# Shaping a minibinder for an Arc family DNA-binding protein

A tyrosine on a late helix of the target, an Arc family DNA-binding protein, offers a broad aromatic ring amid aliphatic and charged side chains. An 82-residue minibinder is modelled against this surface. All structures and outcomes here are computed, not measured.

Target: MTNDDLVQFKLLLPAALKLRVEAEANANRRSLSKEIVAVLEEKFPEPFTDDRLAALALEAAVALTKMANDTTRDQDERDIAVITLEKLRDDIRSGRTPAAAMRAYIESIQMKTSPQG

Starting binder: SRAELARIFSLLFERFRELLGDEDDEDEELFERRPSRRAILRFLRRLREAVSDDDEDGFVKVIFVAVVLLDFVEEEEARRRQ

Folding the sequences together gives this model.
């Protein structure tokens, strides 16, 4: 399931509430609908699924590739981008997915510092 | 949550400091594929600074890059110890 799928449903709001949300939406320079969605996303955040983490890892790899090829960046920065990409390539070839590595690290930190994650 | 992600990045950054030590690394001869401690920490700091505090996806991407790079550094340090 992707975040690009939109569905419609009817929502009835008390009139006074609608006015307050509209005022906040105008202050945030967005539509009433976008304001409601933003509030719902705060209450019900998108989970870090394997598909979402993989997509973000791909975006990071693209950004690193651009850094490596950007001649206006200093050589150390470009070299680190190349090293990171090569390590990522090797990890993928060995079966270590970026999503699994990220989850393992997040879980390790949560176990050390929080009784409830 | 963005606060948890920022904390995770800070812990990763501290892990890099511990692993790389306090001594400044300098290029000795040909340092083609081994960046200095200072260059790595600056790279990570610049990545963190480019992420807005409200950009959850940006934090995840920076943490991902940091984790991949940390694995590389840990493998290099283990190999060097032998």
């Amino acid at each position: 399931m992707t975040n690009d799928d939109l569905v419609q449903f009817k929502l009835l709001l008390p009139a006074a509430l609608k006015l307050r949300v509209e005022a906040e939406a105008n202050a945030n320079r967005r539509s009433l609908s976008k304001e409601i969605v933003a509030v719902l996303e705060e209450k019900f955040p998108e989970p870090f699924t394997d598909d979402r983490l993989a997509a973000l890892a791909l975006e990071a790899a693209v950004a690193l590739t651009k850094m490596a090829n950007d001649t206006t960046r200093d050589q150390d920065e470009r070299d680190i981008a190349v090293i990171t990409l090569e390590k990522l390539r090797d990890d993928i070839r060995s079966g270590r997915t970026p999503a699994a590595a990220m989850r393992a690290y997040i879980e390790s930190i949560q176990m050390k510092t929080s009784p409830q994650g | 949550s963005r606060a948890e992600l920022a904390r995770i990045f800070s812990l990763l950054f501290e892990r890099f400091r511990e692993l790389l030590g306090d001594e400044d690394d300098e290029d000795e001869e040909l340092f083609e594929r081994r960046p200095s401690r200072r260059a790595i920490l600056r790279f990570l700091r610049r990545l963190r600074e480019a992420v807005s505090d409200d950009d959850e996806d940006g934090f995840v991407k920076v943490i991902f890059v940091a984790v991949v790079l940390l694995d590389f550094v840990e493998e290099e340090e283990a190999r060097r110890r032998q």

That tyrosine is the target's Tyr105. Each step makes substitutions in the best binder so far, called the incumbent.

## Step 1: L12A/V65A/L69F

The expectation is that L12A/V65A/L69F greatly weakens binding. In the starting binder, Leu12 on helix 1 rests against target Tyr105, while Val65 and Leu69 on helix 3 meet target Leu64 and Ile80. The variant has no reliable docked position. The alanines plausibly leave gaps and phenylalanine may crowd its site, but these effects cannot be separated.

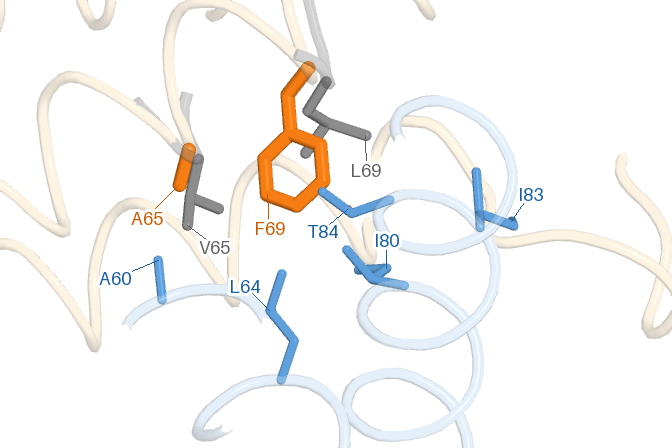
L69F and V65A, overlaid on the earlier pose near Ala60, Leu64, Ile80, Ile83 and Thr84, with old side chains gray, new ones orange and target residues blue. Throughout, dashed lines are the polar contacts of just the one model drawn; the text follows the consensus of the predictions, so the two can differ.

## Step 2: V60S/I63A/V67D

With V60S/I63A/V67D, predicted binding falls steeply. These helix 3 positions originally cover target Phe48 and Leu56, Met102, and Tyr105, respectively. The model now finds no convincing placement. Serine and alanine offer less nonpolar surface, and burying aspartate means stripping water from a charge, so each could contribute.

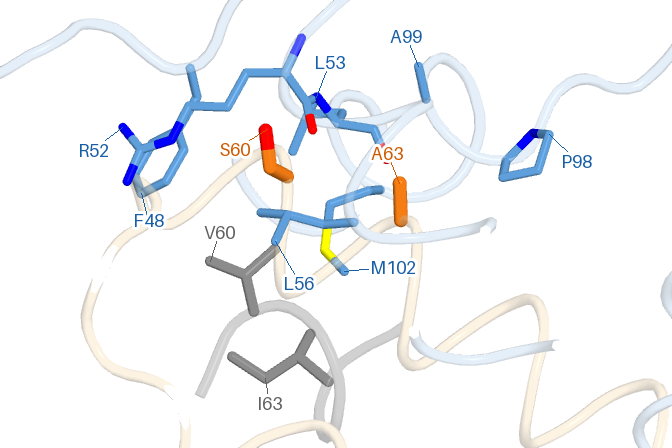
V60S and I63A, overlaid on the earlier pose near target Phe48, Leu56 and Met102.

## Step 3: R7E/F64Y/E75I

Set against the incumbent, R7E/F64Y/E75I is about equal in predicted binding. Binder residue 7 loses its hydrogen bond to target Thr113, and residue 75 gives up salt bridges to target Lys87 and Arg96. Binder Tyr64 retains phenylalanine's contacts with target Ala57, Leu88 and Pro98, exchanging Ala60 for Met102. Either the polar links matter little, or small gains elsewhere offset them.

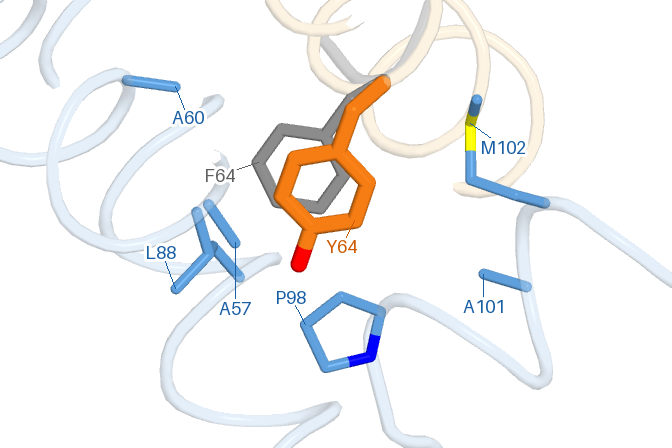
F64Y among target Ala57, Ala60, Leu88, Pro98, Ala101 and Met102.

## Step 4: D57E/L69N/F72Q

Computed binding after D57E/L69N/F72Q is much weaker. Binder Asp57 had paired with target Arg52, Leu69 had touched target Ile80, and Phe72 had lain against target Ile83 and Lys87. No dependable complex emerges. Since glutamate preserves the charge, the likelier cause is putting polar amides where helix 3 had hydrophobic groups.

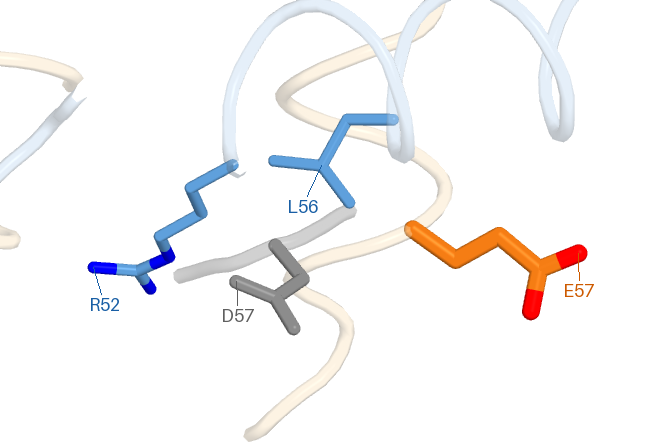
D57E, overlaid on the earlier pose beside target Arg52 and Leu56.

## Step 5: E4I/F64I/F72Y

With E4I/F64I/F72Y in place, the binder's hold is predicted to tighten, and this variant becomes the incumbent. Binder Ile64 sits against target Leu56 and Ala57, giving up the ring's contacts with Ala60, Leu88 and Pro98. Binder Tyr72 still meets target Ile83 and Lys87. On helix 1, residue 4 loses a glancing contact with target Gln110, while Leu5 now reaches target Phe48. A smaller residue 64 may let helix 3 seat better, though no substitution can be credited alone.

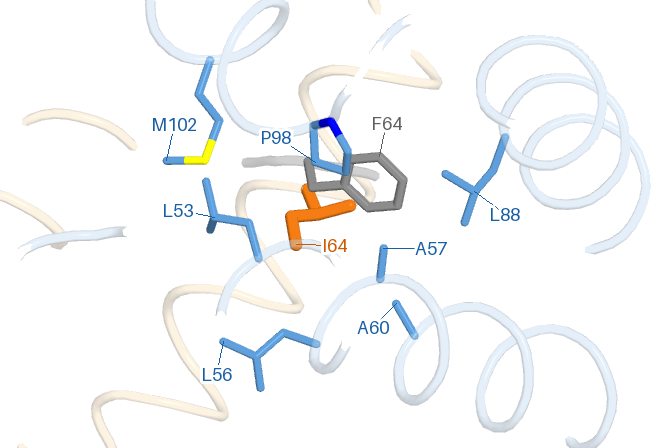
F64I near target Leu56, Ala57, Ala60, Leu88 and Pro98.

## Step 6: I40V/L47V/E75M

I40V/L47V/E75M is expected to leave binding essentially unchanged, so the incumbent stays. On helix 2, residue 40 grazes target Ile80 before and after, while shortening Leu47 leaves it only just reaching target Met67. Binder Met75 cannot form a salt bridge with target Lys87. As in step 3, that ion pair appears dispensable, perhaps because water competes for exposed charges.

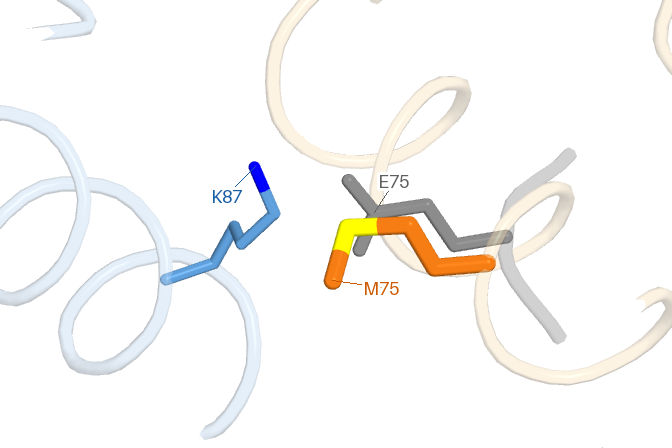
E75M beside target Lys87.

## Step 7: L11F/A39F/E75N

Predicted binding drops sharply with L11F/A39F/E75N. Binder Phe11 loses leucine's contact with target Ile109, Phe39 touches target Asp76 as alanine did, and Asn75 merely brushes target Lys87. The binder shifts, and its Arg42 separates from target Asp74. The added rings may be too bulky for the original arrangement.

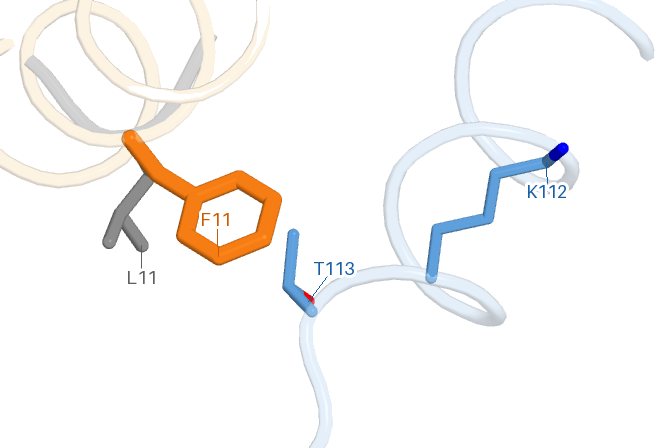
L11F near target Lys112 and Thr113, with the old binder overlaid on the new pose.

## Step 8: S36P/V65I/V67I

Compared with the incumbent, S36P/V65I/V67I is superior in predicted binding, and it takes over. Binder Ile65 keeps target Leu64 and adds Ala60. Binder Ile67 extends from target Tyr105 to Ala101 and Met102. Isoleucine preserves valine's branching while adding a carbon, which plausibly fills spare room. Pro36 only skims target Asp76, but it could help by stiffening the binder's loop.

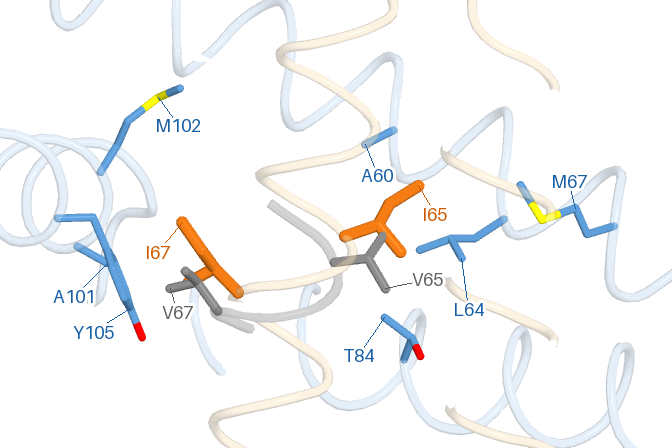
V65I and V67I with target Ala60, Leu64, Ala101, Met102 and Tyr105.

## Step 9: P36N/K61Y/L69S

After P36N/K61Y/L69S, modelled binding is far weaker, with no trustworthy pose. Binder Lys61 had lain along target Leu56 and Ala60 while pairing with Glu59, a dual role that tyrosine cannot reproduce. Serine removes the hydrophobic bulk that binder Leu69 presented to target Ile80, and the loop loses its proline. Any of these could contribute.

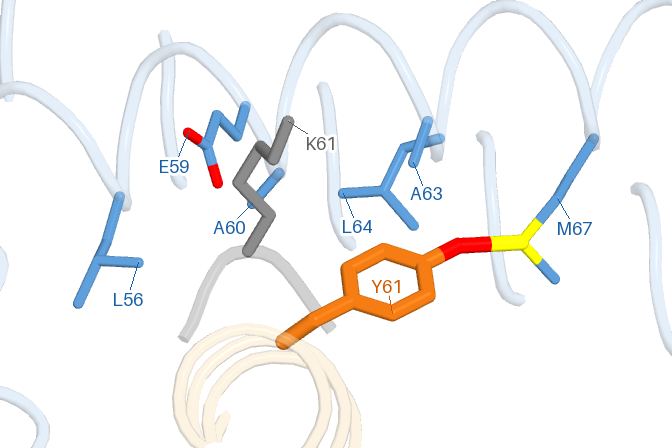
K61Y near target Leu56, Glu59, Ala60, Ala63, Leu64 and Met67.

## Step 10: R2K/E18A/V60I

Given R2K/E18A/V60I, the binder's grip is expected to hold about steady, and the incumbent remains. Helix 1 residues 2 and 18 make no lasting target contact in either form. Binder Ile60 meets the same target Phe48, Leu56 and Met102 as valine. Unlike the enlargements in step 8, this one finds no new partner.

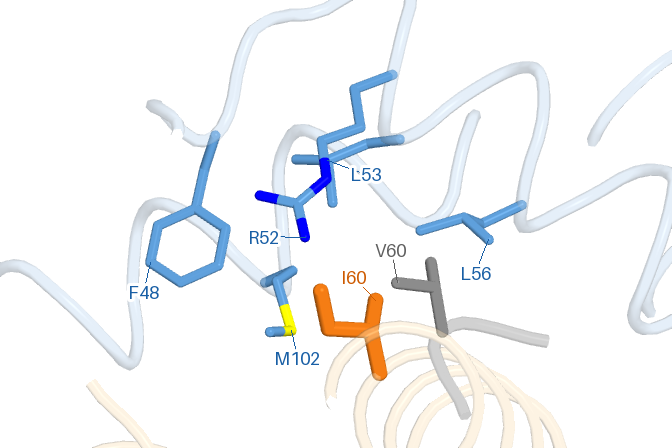
V60I among target Phe48, Arg52, Leu53, Leu56 and Met102.

## Step 11: S1T/L12N/E75Y

The prediction is that S1T/L12N/E75Y weakens binding. Binder Asn12 forms a hydrogen bond to target Tyr105 in place of leucine's packing, which may be a poor trade. Binder Tyr75 has no persistent partner, and nearby Tyr72 loses target Lys87. At the binder's N terminus, Thr1 gains only faint contact with target Glu41, Glu42 and Pro45.

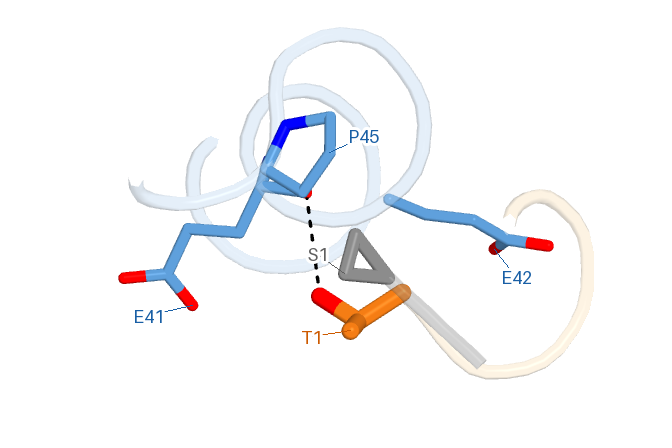
S1T near target Glu41, Glu42 and Pro45.

## Step 12: L47F/L69E/E75G

Under L47F/L69E/E75G, computed binding goes down markedly. Binder Phe47 still meets target Met67, but Glu69 replaces leucine's packing against target Ile80 with a hydrogen bond to Thr84. That bond probably cannot repay the cost of placing a charge beside a nonpolar patch. Binder Gly75 loses target Lys87 and may also destabilize helix 3.

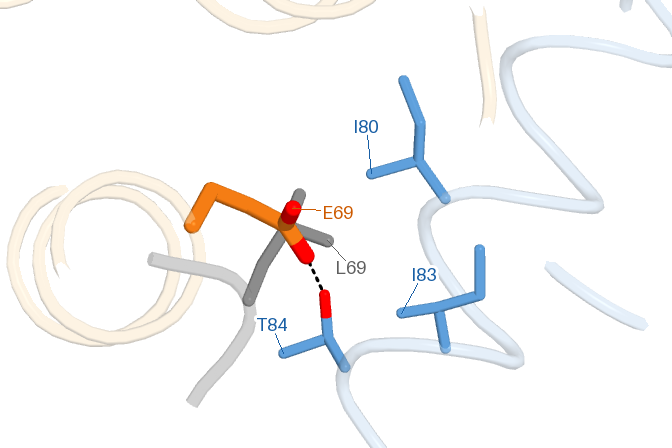
L69E beside target Ile80, Ile83 and Thr84.

## Step 13: L70F/Y72L/E75R

Against the incumbent, L70F/Y72L/E75R is far inferior in predicted binding. Binder Leu70 scarcely reached target Tyr105, whereas Phe70 engages it along with Lys87, Ala104 and Ser108. However, the pose moves, and binder Ile8 loses target Tyr105 and Ile106. Binder Leu72 drops the ring's contacts with target Ile83 and Lys87, and Arg75 forfeits the salt bridge. New local packing seems to come at the expense of the wider fit.

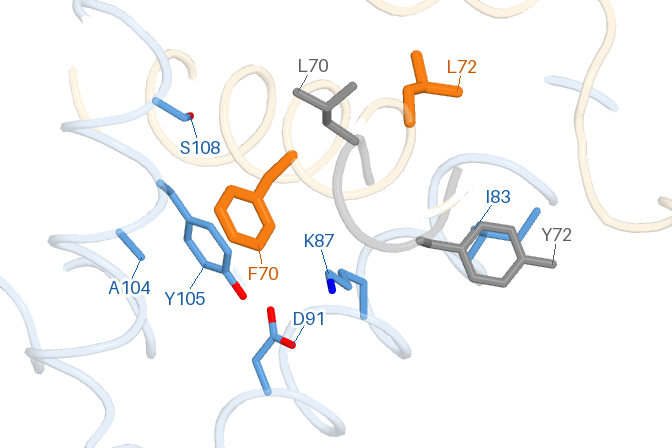
L70F and Y72L with target Ile83, Lys87, Ala104, Tyr105 and Ser108.

## Step 14: L12F/F43L/E75G

Binding after L12F/F43L/E75G is predicted to be much weaker. On helix 2, Phe43 had spanned target Met67, Glu77, Ile80 and Ala81; leucine keeps only Glu77 and Ile80. Binder Phe12 still rests on target Tyr105, and Gly75 again loses target Lys87. Reduced coverage at position 43 is a reasonable explanation, although the glycine or the larger residue 12 may share responsibility.

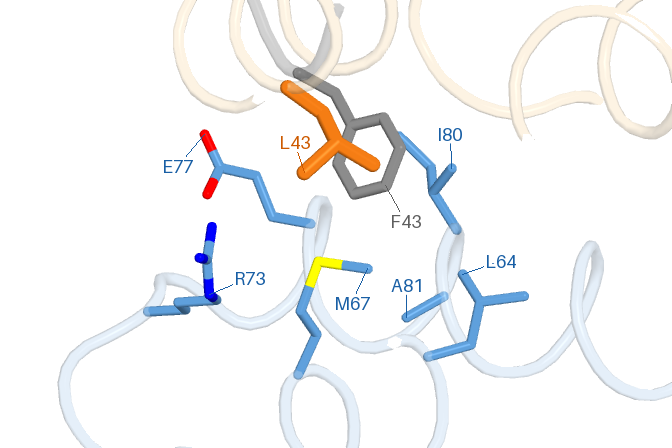
F43L near target Met67, Glu77, Ile80 and Ala81.

## Step 15: E28D/L41I/Y72F

With E28D/L41I/Y72F, the binder's hold is expected to stay much the same, leaving the incumbent in place. Loop residue 28 and helix 2 residue 41 have no stable target contact before or after. Binder Phe72 keeps target Ile83 but loses Lys87, while binder Leu11 gains target Tyr105. The tyrosine hydroxyl seems to add little.

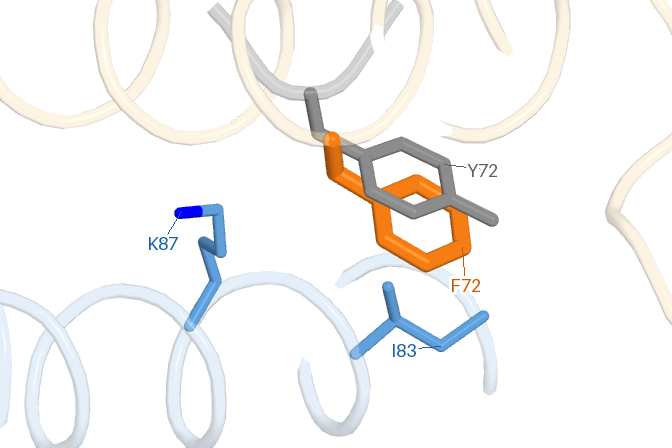
Y72F beside target Ile83 and Lys87.

## Step 16: R2S/R34G/Y72F

R2S/R34G/Y72F is predicted to leave binding about where it was, so it is not carried forward. Neither binder arginine, on helix 1 or in the loop, had a steady target partner, nor do their replacements. Here binder Phe72 retains both target Ile83 and Lys87. Together with the glutamine and leucine variants, this suggests that the ring is the useful feature at position 72.

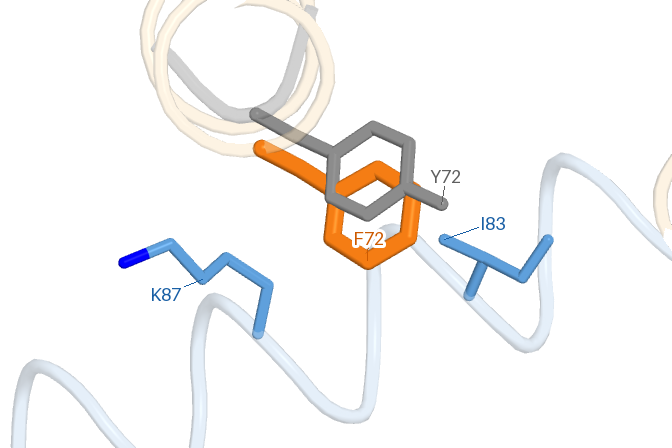
Y72F with target Ile83 and Lys87.

## The resulting design

The best design is the incumbent from step 8, carrying E4I/S36P/F64I/V65I/V67I/F72Y. Its predicted binding is far better than that of the starting binder, and its interface is modelled with confidence.

Final binder: SRAILARIFSLLFERFRELLGDEDDEDEELFERRPPRRAILRFLRRLREAVSDDDEDGFVKVIIIAIVLLDYVEEEEARRRQ

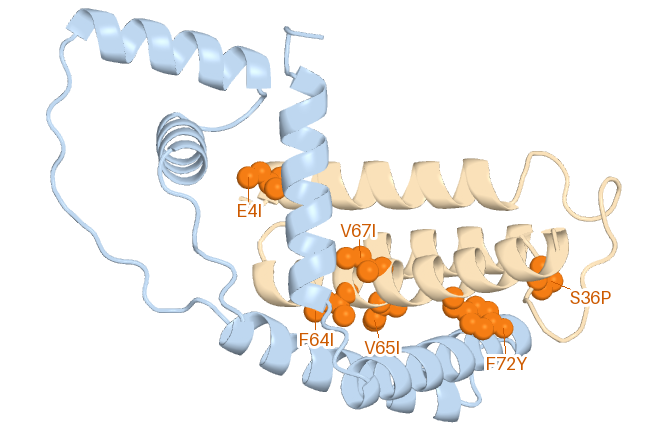
The final complex, with the target pale blue, the binder pale orange and side chains that differ from the start as orange spheres.

## What this target wants from a binder

The predictions favor a closely fitted hydrophobic face on binder helix 3, though every position is judged from combined substitutions. Valine or isoleucine suits position 60, against target Phe48, Leu56 and Met102. Isoleucines at 63, 64, 65 and 67 cover target Met102, Ala57, Leu64 and Tyr105, with Val68 against target Thr84 and Leu88. Binder Leu69 is best kept against target Ile80, since every variant replacing it fares far worse. Position 72 favors phenylalanine or tyrosine beside target Ile83.

On the flanking helices, the models favor keeping Ile8, Leu11 and Leu12 against target Tyr105 and Ile109, and Phe43 against target Met67 and Ile80. Around this core, binder Arg42, Arg46, Asp57 and Lys61 pair with target Asp74, Glu77, Arg52 and Glu59. Binder Glu75 can surrender its salt bridge to become isoleucine or methionine with little predicted change.

The predictions argue against shrinking the core side chains or making them polar, against glycine in helix 3, and against added rings where the binder may have to shift to accommodate them.